Interviewer: The target is copper resistance signal peptide protein C from Oxalobacteraceae, possibly just one domain of it: MFNIRNIRQIGVAALVTLVATSAFAHPSLVESTPKDNSEGPAPAKIELRFSENLTKQFSGANLIMAEMPGMGAMKMAAKIGGTDDPKVMVLTPNQPLTPGKYNVEWRAVSTDTHPITGKITFTVK

The starting design is a 75-residue minibinder: SLEEELKAIIRILYKAYKRAVEKKAREVVREKVKKEGGLSAEEMEDVYESYMSGKMQKFKRMMKKLYKAIMKANQ

Predicted starting complex, target first:
Amino acid sequence: MFNIRNIRQIGVAALVTLVATSAFAHPSLVESTPKDNSEGPAPAKIELRFSENLTKQFSGANLIMAEMPGMGAMKMAAKIGGTDDPKVMVLTPNQPLTPGKYNVEWRAVSTDTHPITGKITFTVK
Amino acid sequence: SLEEELKAIIRILYKAYKRAVEKKAREVVREKVKKEGGLSAEEMEDVYESYMSGKMQKFKRMMKKLYKAIMKANQ
């Protein structure tokens, strides 16, 4: 009796919390490869996974080589694509990335037209 | 300071090299347009940015190595 009531209240509260956060969510970055603030080898592709399906024609990203002493930041040539998953955006650099710090500045537009922008940073060793 | 002077020298070299590479990138785009019988504006920008990225990335790496070597020698 007590176990059923407590389990039901805890389960409902957890479900409402999860549903409520999903119901109010704008597109947000769920994960990325490379991970934000990570260091590692030069990625052949950069993957961005979002919380919602993207409107690909209005979504996009820029790959930026960060500034260095005496040298300003520079946009890197990259192709924007995707996968079979409509929540995923893929950047493919046109040239192998050299060691250094990089930013990916992204814009995600969901199917309900709520745009959000953000940034990840990673270091190529 | 040595660091500020070195950054200033690198800035001068960077600006000069970038100008030369931009001029060459425009030449590369023109040659590509001629070879392909025309390109869209998007295609021309892609050719330009790919050439720029390739050359400037290598230059920045070389200058970063130089900067690090000089700063290490003065620690």

Where do they meet?

Designer: Mostly at two target loops, the methionine-rich stretch from A66 to A77 and the stretch from N94 to P99, along with strand residues M65 and Y102. Binder helix 1 touches the first loop, and helix 2 spans both. All structures and binding outcomes here are computational estimates, and none has been measured.

Interviewer: Binder D46, in helix 2, hydrogen-bonds to target N94. Is the D46H mutant better, worse or tied?

Designer: Worse than the start, by prediction. Histidine keeps that bond, while binder S53 loses contact with target M76. The contacts offer no clear cause.

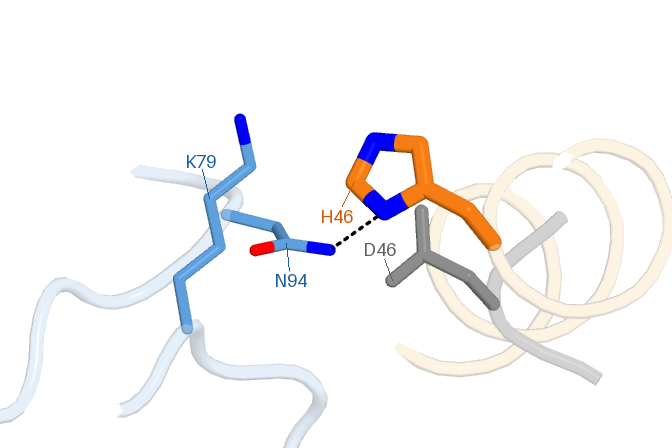
D46H beside target K79 and N94, with the old side chain gray, the new one orange and target residues blue. These views use one predicted model apiece and draw its polar contacts as dashes; the text counts only contacts that most of the models share.

Interviewer: Binder Q57 lies against target M65, M76 and T98, and hydrogen-bonds to Y102 and the backbone of P96 and T98. Does Q57N reduce affinity?

Designer: Yes, predicted affinity falls sharply, and no reliable bound arrangement emerges. Asparagine has the same amide on a chain one carbon shorter, so it probably cannot reach those partners.

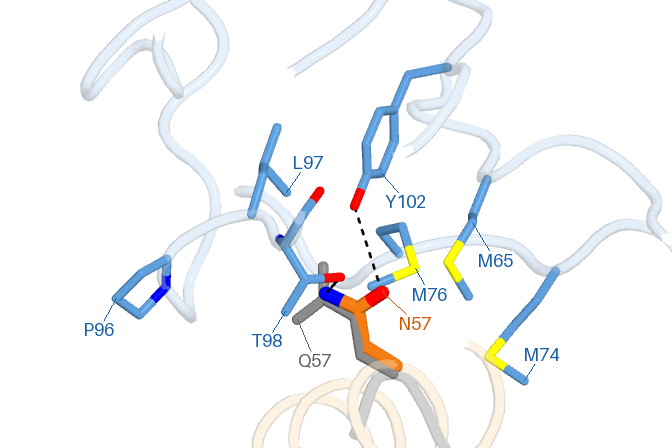
Q57N among target M65, M76, P96, T98 and Y102.

Interviewer: Binder E49 only grazes target A77. Is E49L likely to gain or lose affinity?

Designer: It is predicted to gain, and becomes the running best. Leucine rests against target K75 and A77, probably suiting their nonpolar parts better than a carboxylate does. Binder E45 also gains a salt bridge to target K75, binder S50 a backbone hydrogen bond to target Q95, and binder M52 a contact with target M74.

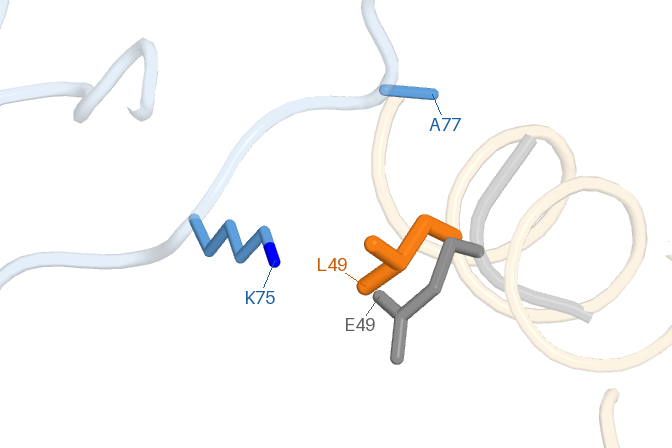
E49L beside target K75 and A77.

Interviewer: With that leucine against target K75 and A77, is L49I a gain or a loss?

Designer: A large predicted loss, with no trustworthy placement of the binder. Isoleucine is similarly greasy but branches right beside the backbone, which may suit both the helix and this surface poorly.

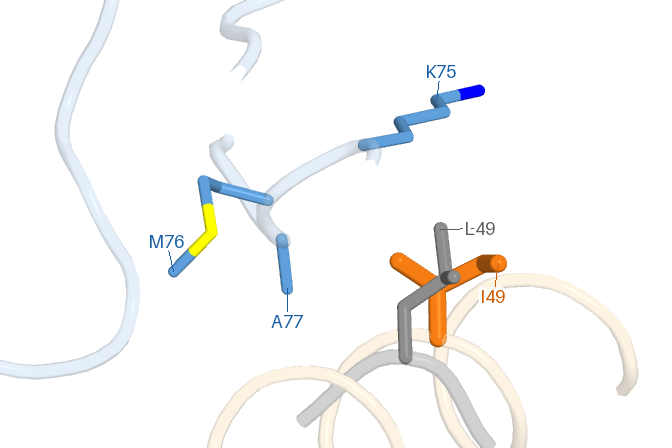
L49I near target K75, M76 and A77.

Interviewer: In helix 1 of the running best, Y14 touches target M71 and hydrogen-bonds to the backbone of target G72. Tell me if Y14P compromises binding.

Designer: Yes, severely in the prediction, which yields no dependable complex. Proline lacks the backbone NH that a helix needs, so it probably distorts helix 1 as well as removing the aromatic ring.

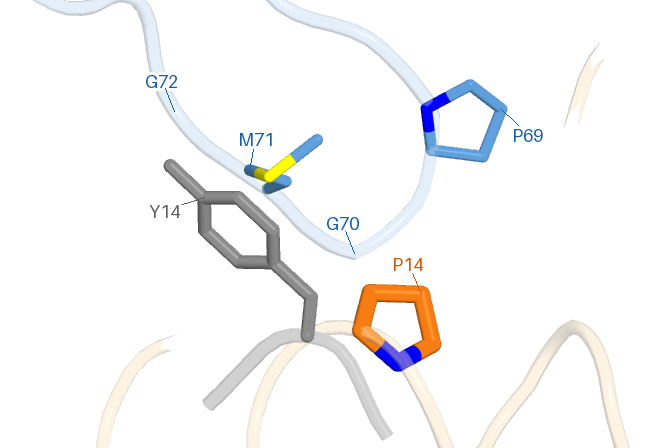
Y14P by target P69, G70, M71 and G72.

Interviewer: Y14F removes only the hydroxyl from that tyrosine beside target M71 and G72. Does it strengthen the hold?

Designer: No, modelled binding gets weaker. The ring touches both residues but makes no hydrogen bond, and binder Y67 loses contact with target P69. The hydroxyl may help position the loop, though its bond does not appear in every model with tyrosine.

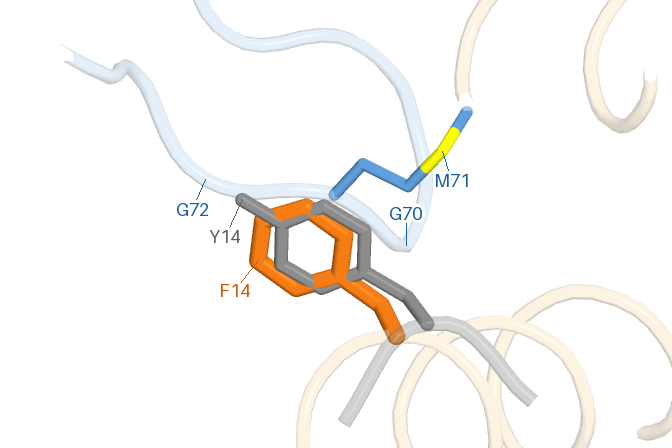
Y14F by target G70, M71 and G72.

Interviewer: Binder R11 leans on target G70. How would you tag R11Y: better, worse or tie?

Designer: Worse, as computed. Tyrosine still touches target G70, but binder S53 loses its hydrogen bond to the backbone of target A77. The local contact does not explain the decline.

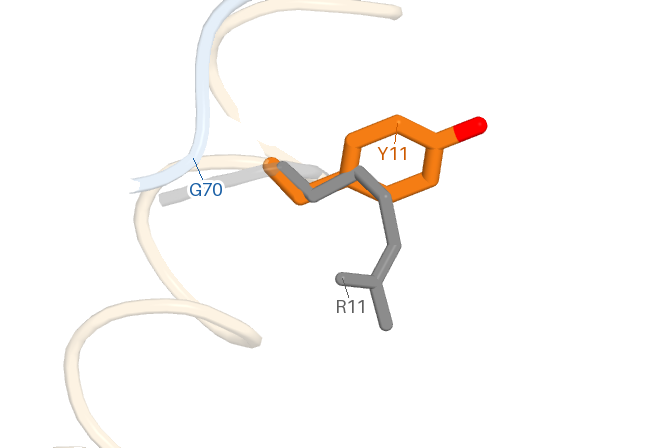
R11Y next to target G70.

Interviewer: Back in helix 2, binder M63 sits against target M71. Does M63H lower affinity?

Designer: Yes, predicted affinity drops steeply, and the binder's position becomes uncertain. A flexible, nonpolar methionine probably fits against another methionine far more easily than a rigid, polar ring can.

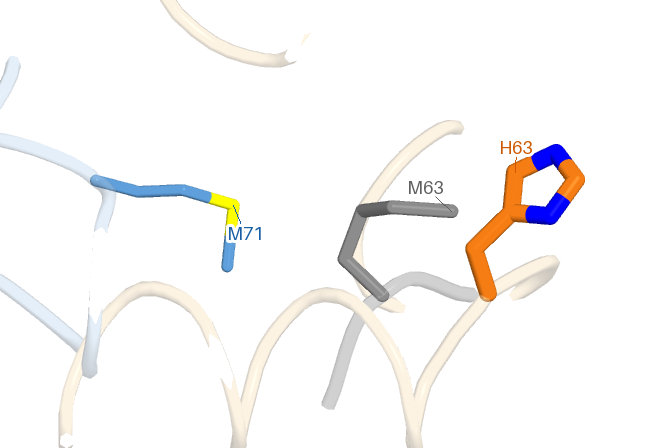
M63H, laid onto the earlier design's pose, with target M71.

Interviewer: Binder K64 contacts target M68. Should we expect K64N to gain or lose affinity?

Designer: A large gain is predicted, so K64N joins E49L in the running best. Asparagine still contacts target M68, while binder M52 and F59 lose their contacts with target M74 and M71, respectively. A shorter, neutral side chain may sit more comfortably here, but the contacts don't account for the gain.

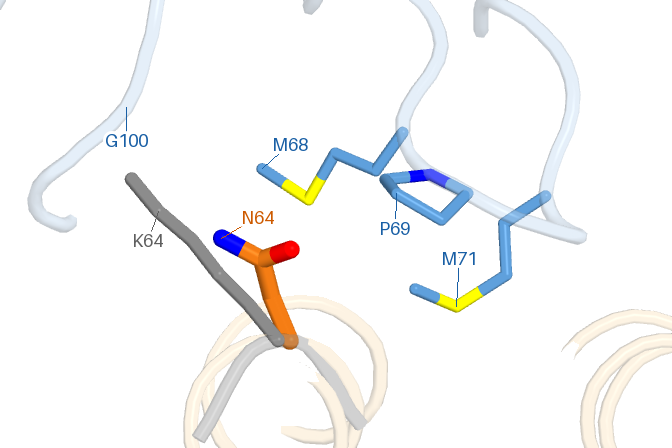
K64N among target M68, P69, M71 and G100.

Interviewer: Binder L49 still rests on target K75 and A77. In your view, is L49Y a gain or a loss?

Designer: A loss, the prediction suggests. Tyrosine gives up the packing on target K75 and only brushes A77, perhaps because its ring is too bulky to settle where leucine does.

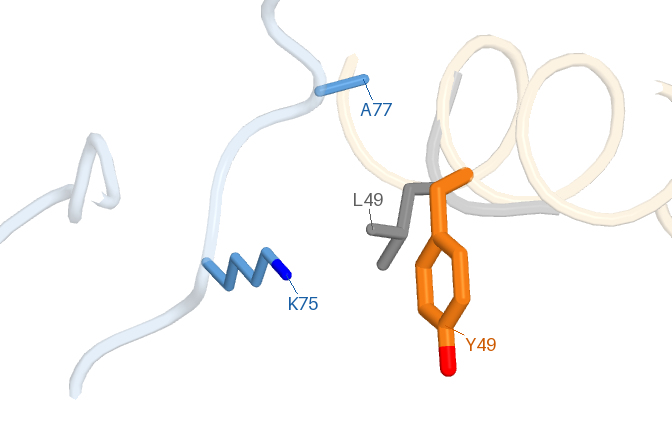
L49Y beside target K75 and A77.

Interviewer: Binder E45 forms a salt bridge with target K75. Does E45M compromise binding?

Designer: No, predicted binding is about the same, and the running best stands. Methionine makes no lasting contact with the target, so the bridge seems to add little, as is common for charge pairs exposed to water.

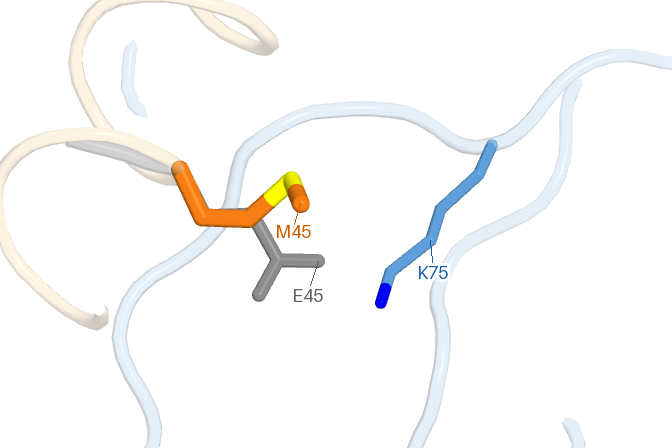
E45M near target K75.

Interviewer: L49K puts a positive charge in place of the leucine on target K75 and A77. Does it tighten the hold?

Designer: No, computed binding stays roughly where it is, and leucine is kept. The lysine sits near the like charge of target K75, and binder S50 loses its backbone bond to target Q95, so the tie is hard to explain. Perhaps lysine's long, flexible hydrocarbon stem substitutes for leucine in a way the other side chains cannot.

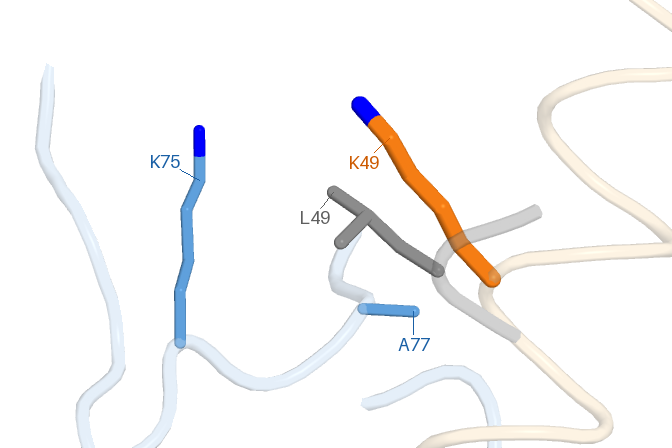
L49K beside target K75 and A77.

Interviewer: Binder Q57 touches target M65 and M76 and hydrogen-bonds to P96, T98 and Y102. Is Q57F better, worse or a tie?

Designer: Far worse, by prediction. Phenylalanine touches target M65 and T98 but makes none of those bonds, and new contacts from binder Y14 and F59 don't compensate. Taken with Q57N, this suggests the site needs both glutamine's length and its amide.

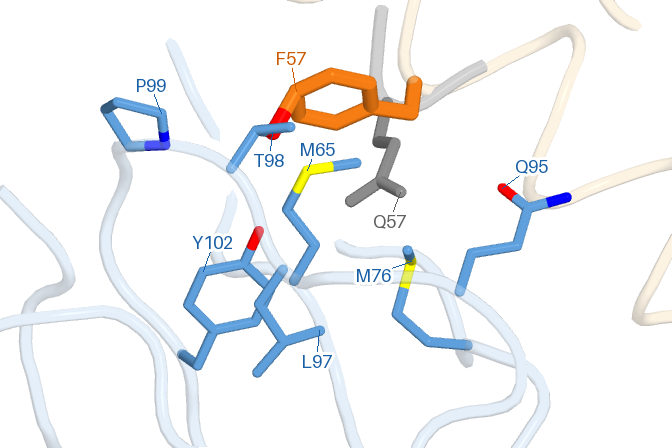
Q57F among target M65, M76, T98 and Y102.

Interviewer: The backbone of binder G54 hydrogen-bonds to target Q95. Does G54L reduce affinity?

Designer: No, modelled affinity seems steady, and the mutation is not carried forward. Leucine merely skims target Q95. Binder Y14 and F59 gain contacts with target G72 and M71, while binder S53 and Q57 lose theirs with target M76 and P96, so the changes may cancel.

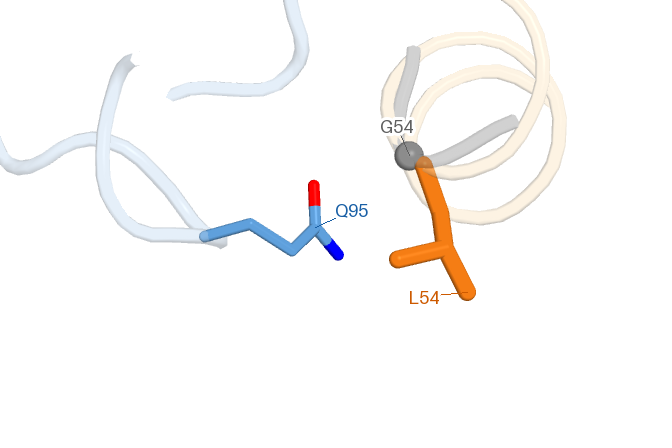
G54L next to target Q95.

Interviewer: Binder K60 lies among target M65, M68, M71 and M74, and hydrogen-bonds to the backbone of G72. Is K60E likely to gain or lose affinity?

Designer: It is expected to lose heavily, with no convincing bound structure. Glutamate offers the methionines less hydrocarbon and cannot donate a hydrogen bond to a backbone carbonyl, and either could be responsible.

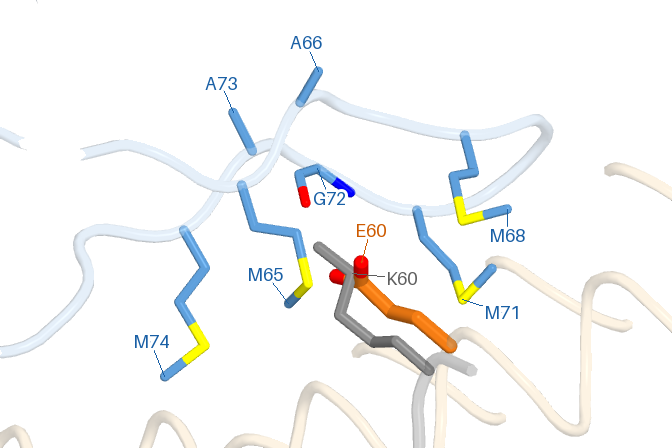
K60E among target M65, M68, M71, G72 and M74.

Interviewer: Take the same lysine, between those methionines and target G72. Does K60R harm binding?

Designer: No, binding is predicted to be about level, so lysine stays. Arginine bonds to the backbone of target A66 and G72 and keeps contact with M71 and M74, though not M65 or M68. Either long, positive hydrogen-bond donor seems to serve.

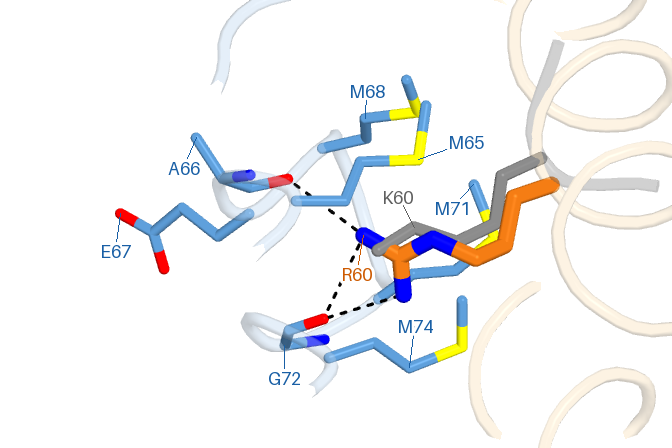
K60R among target A66, M71, G72 and M74.

Interviewer: Binder R61 lies across target T98 and P99. Does R61S strengthen the hold?

Designer: Yes, predicted binding is much stronger, and R61S enters the running best. Serine still touches target P99 and hydrogen-bonds to its backbone and to T98. The backbone of binder Q57 also gains a bond to target T98, and binder F59 meets target M71 again. A small hydroxyl side chain probably lets the helix fit more snugly against this loop.

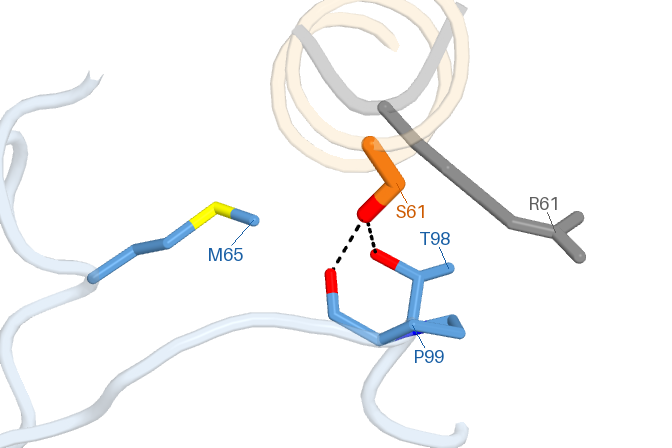
R61S near target M65, T98 and P99.

Interviewer: With that serine bonded to target T98 and P99, is S61I a gain or a loss?

Designer: A computed loss. Isoleucine touches both residues without hydrogen-bonding, and the backbone bond from binder Q57 to target T98 disappears. As with arginine, packing alone seems less useful than serine's close polar fit.

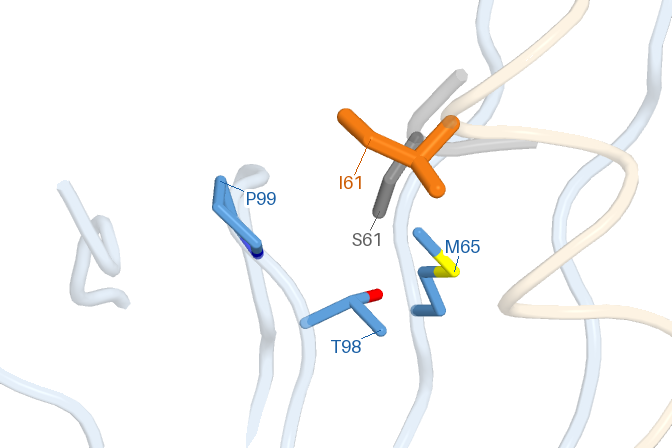
S61I near target M65, T98 and P99.

Interviewer: Which design ranks best overall?

Designer: The mutant carrying E49L, R61S and K64N, which has a confidently modelled interface and is predicted to bind far better than the start: SLEEELKAIIRILYKAYKRAVEKKAREVVREKVKKEGGLSAEEMEDVYLSYMSGKMQKFKSMMNKLYKAIMKANQ

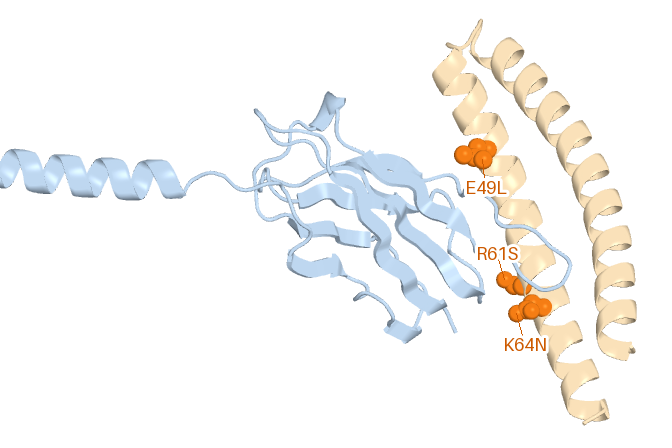
The whole final complex, with the target pale blue, the binder pale orange and the side chains that differ from the start as orange spheres.

Interviewer: What does this target want from a binder?

Designer: The predictions favor a helix that hydrogen-bonds to the target's loop backbones while packing against its methionines. On the binder, that means glutamine at 57 and a small, polar serine at 61, facing the target loop around T98. Toward the methionine-rich loop, they favor lysine or arginine at binder position 60, methionine at 63, asparagine over lysine at 64, and tyrosine at 14. Leucine suits binder position 49, with lysine tolerated, while 45 and 54 each accept a nonpolar replacement.

The largest predicted penalties come from shortening binder Q57 or making it aromatic, reversing the charge at 60, and placing histidine at 63, isoleucine at 49 or proline at 14. Less strongly, the predictions disfavor histidine at 46, tyrosine at 11 or 49, phenylalanine at 14 and isoleucine at 61.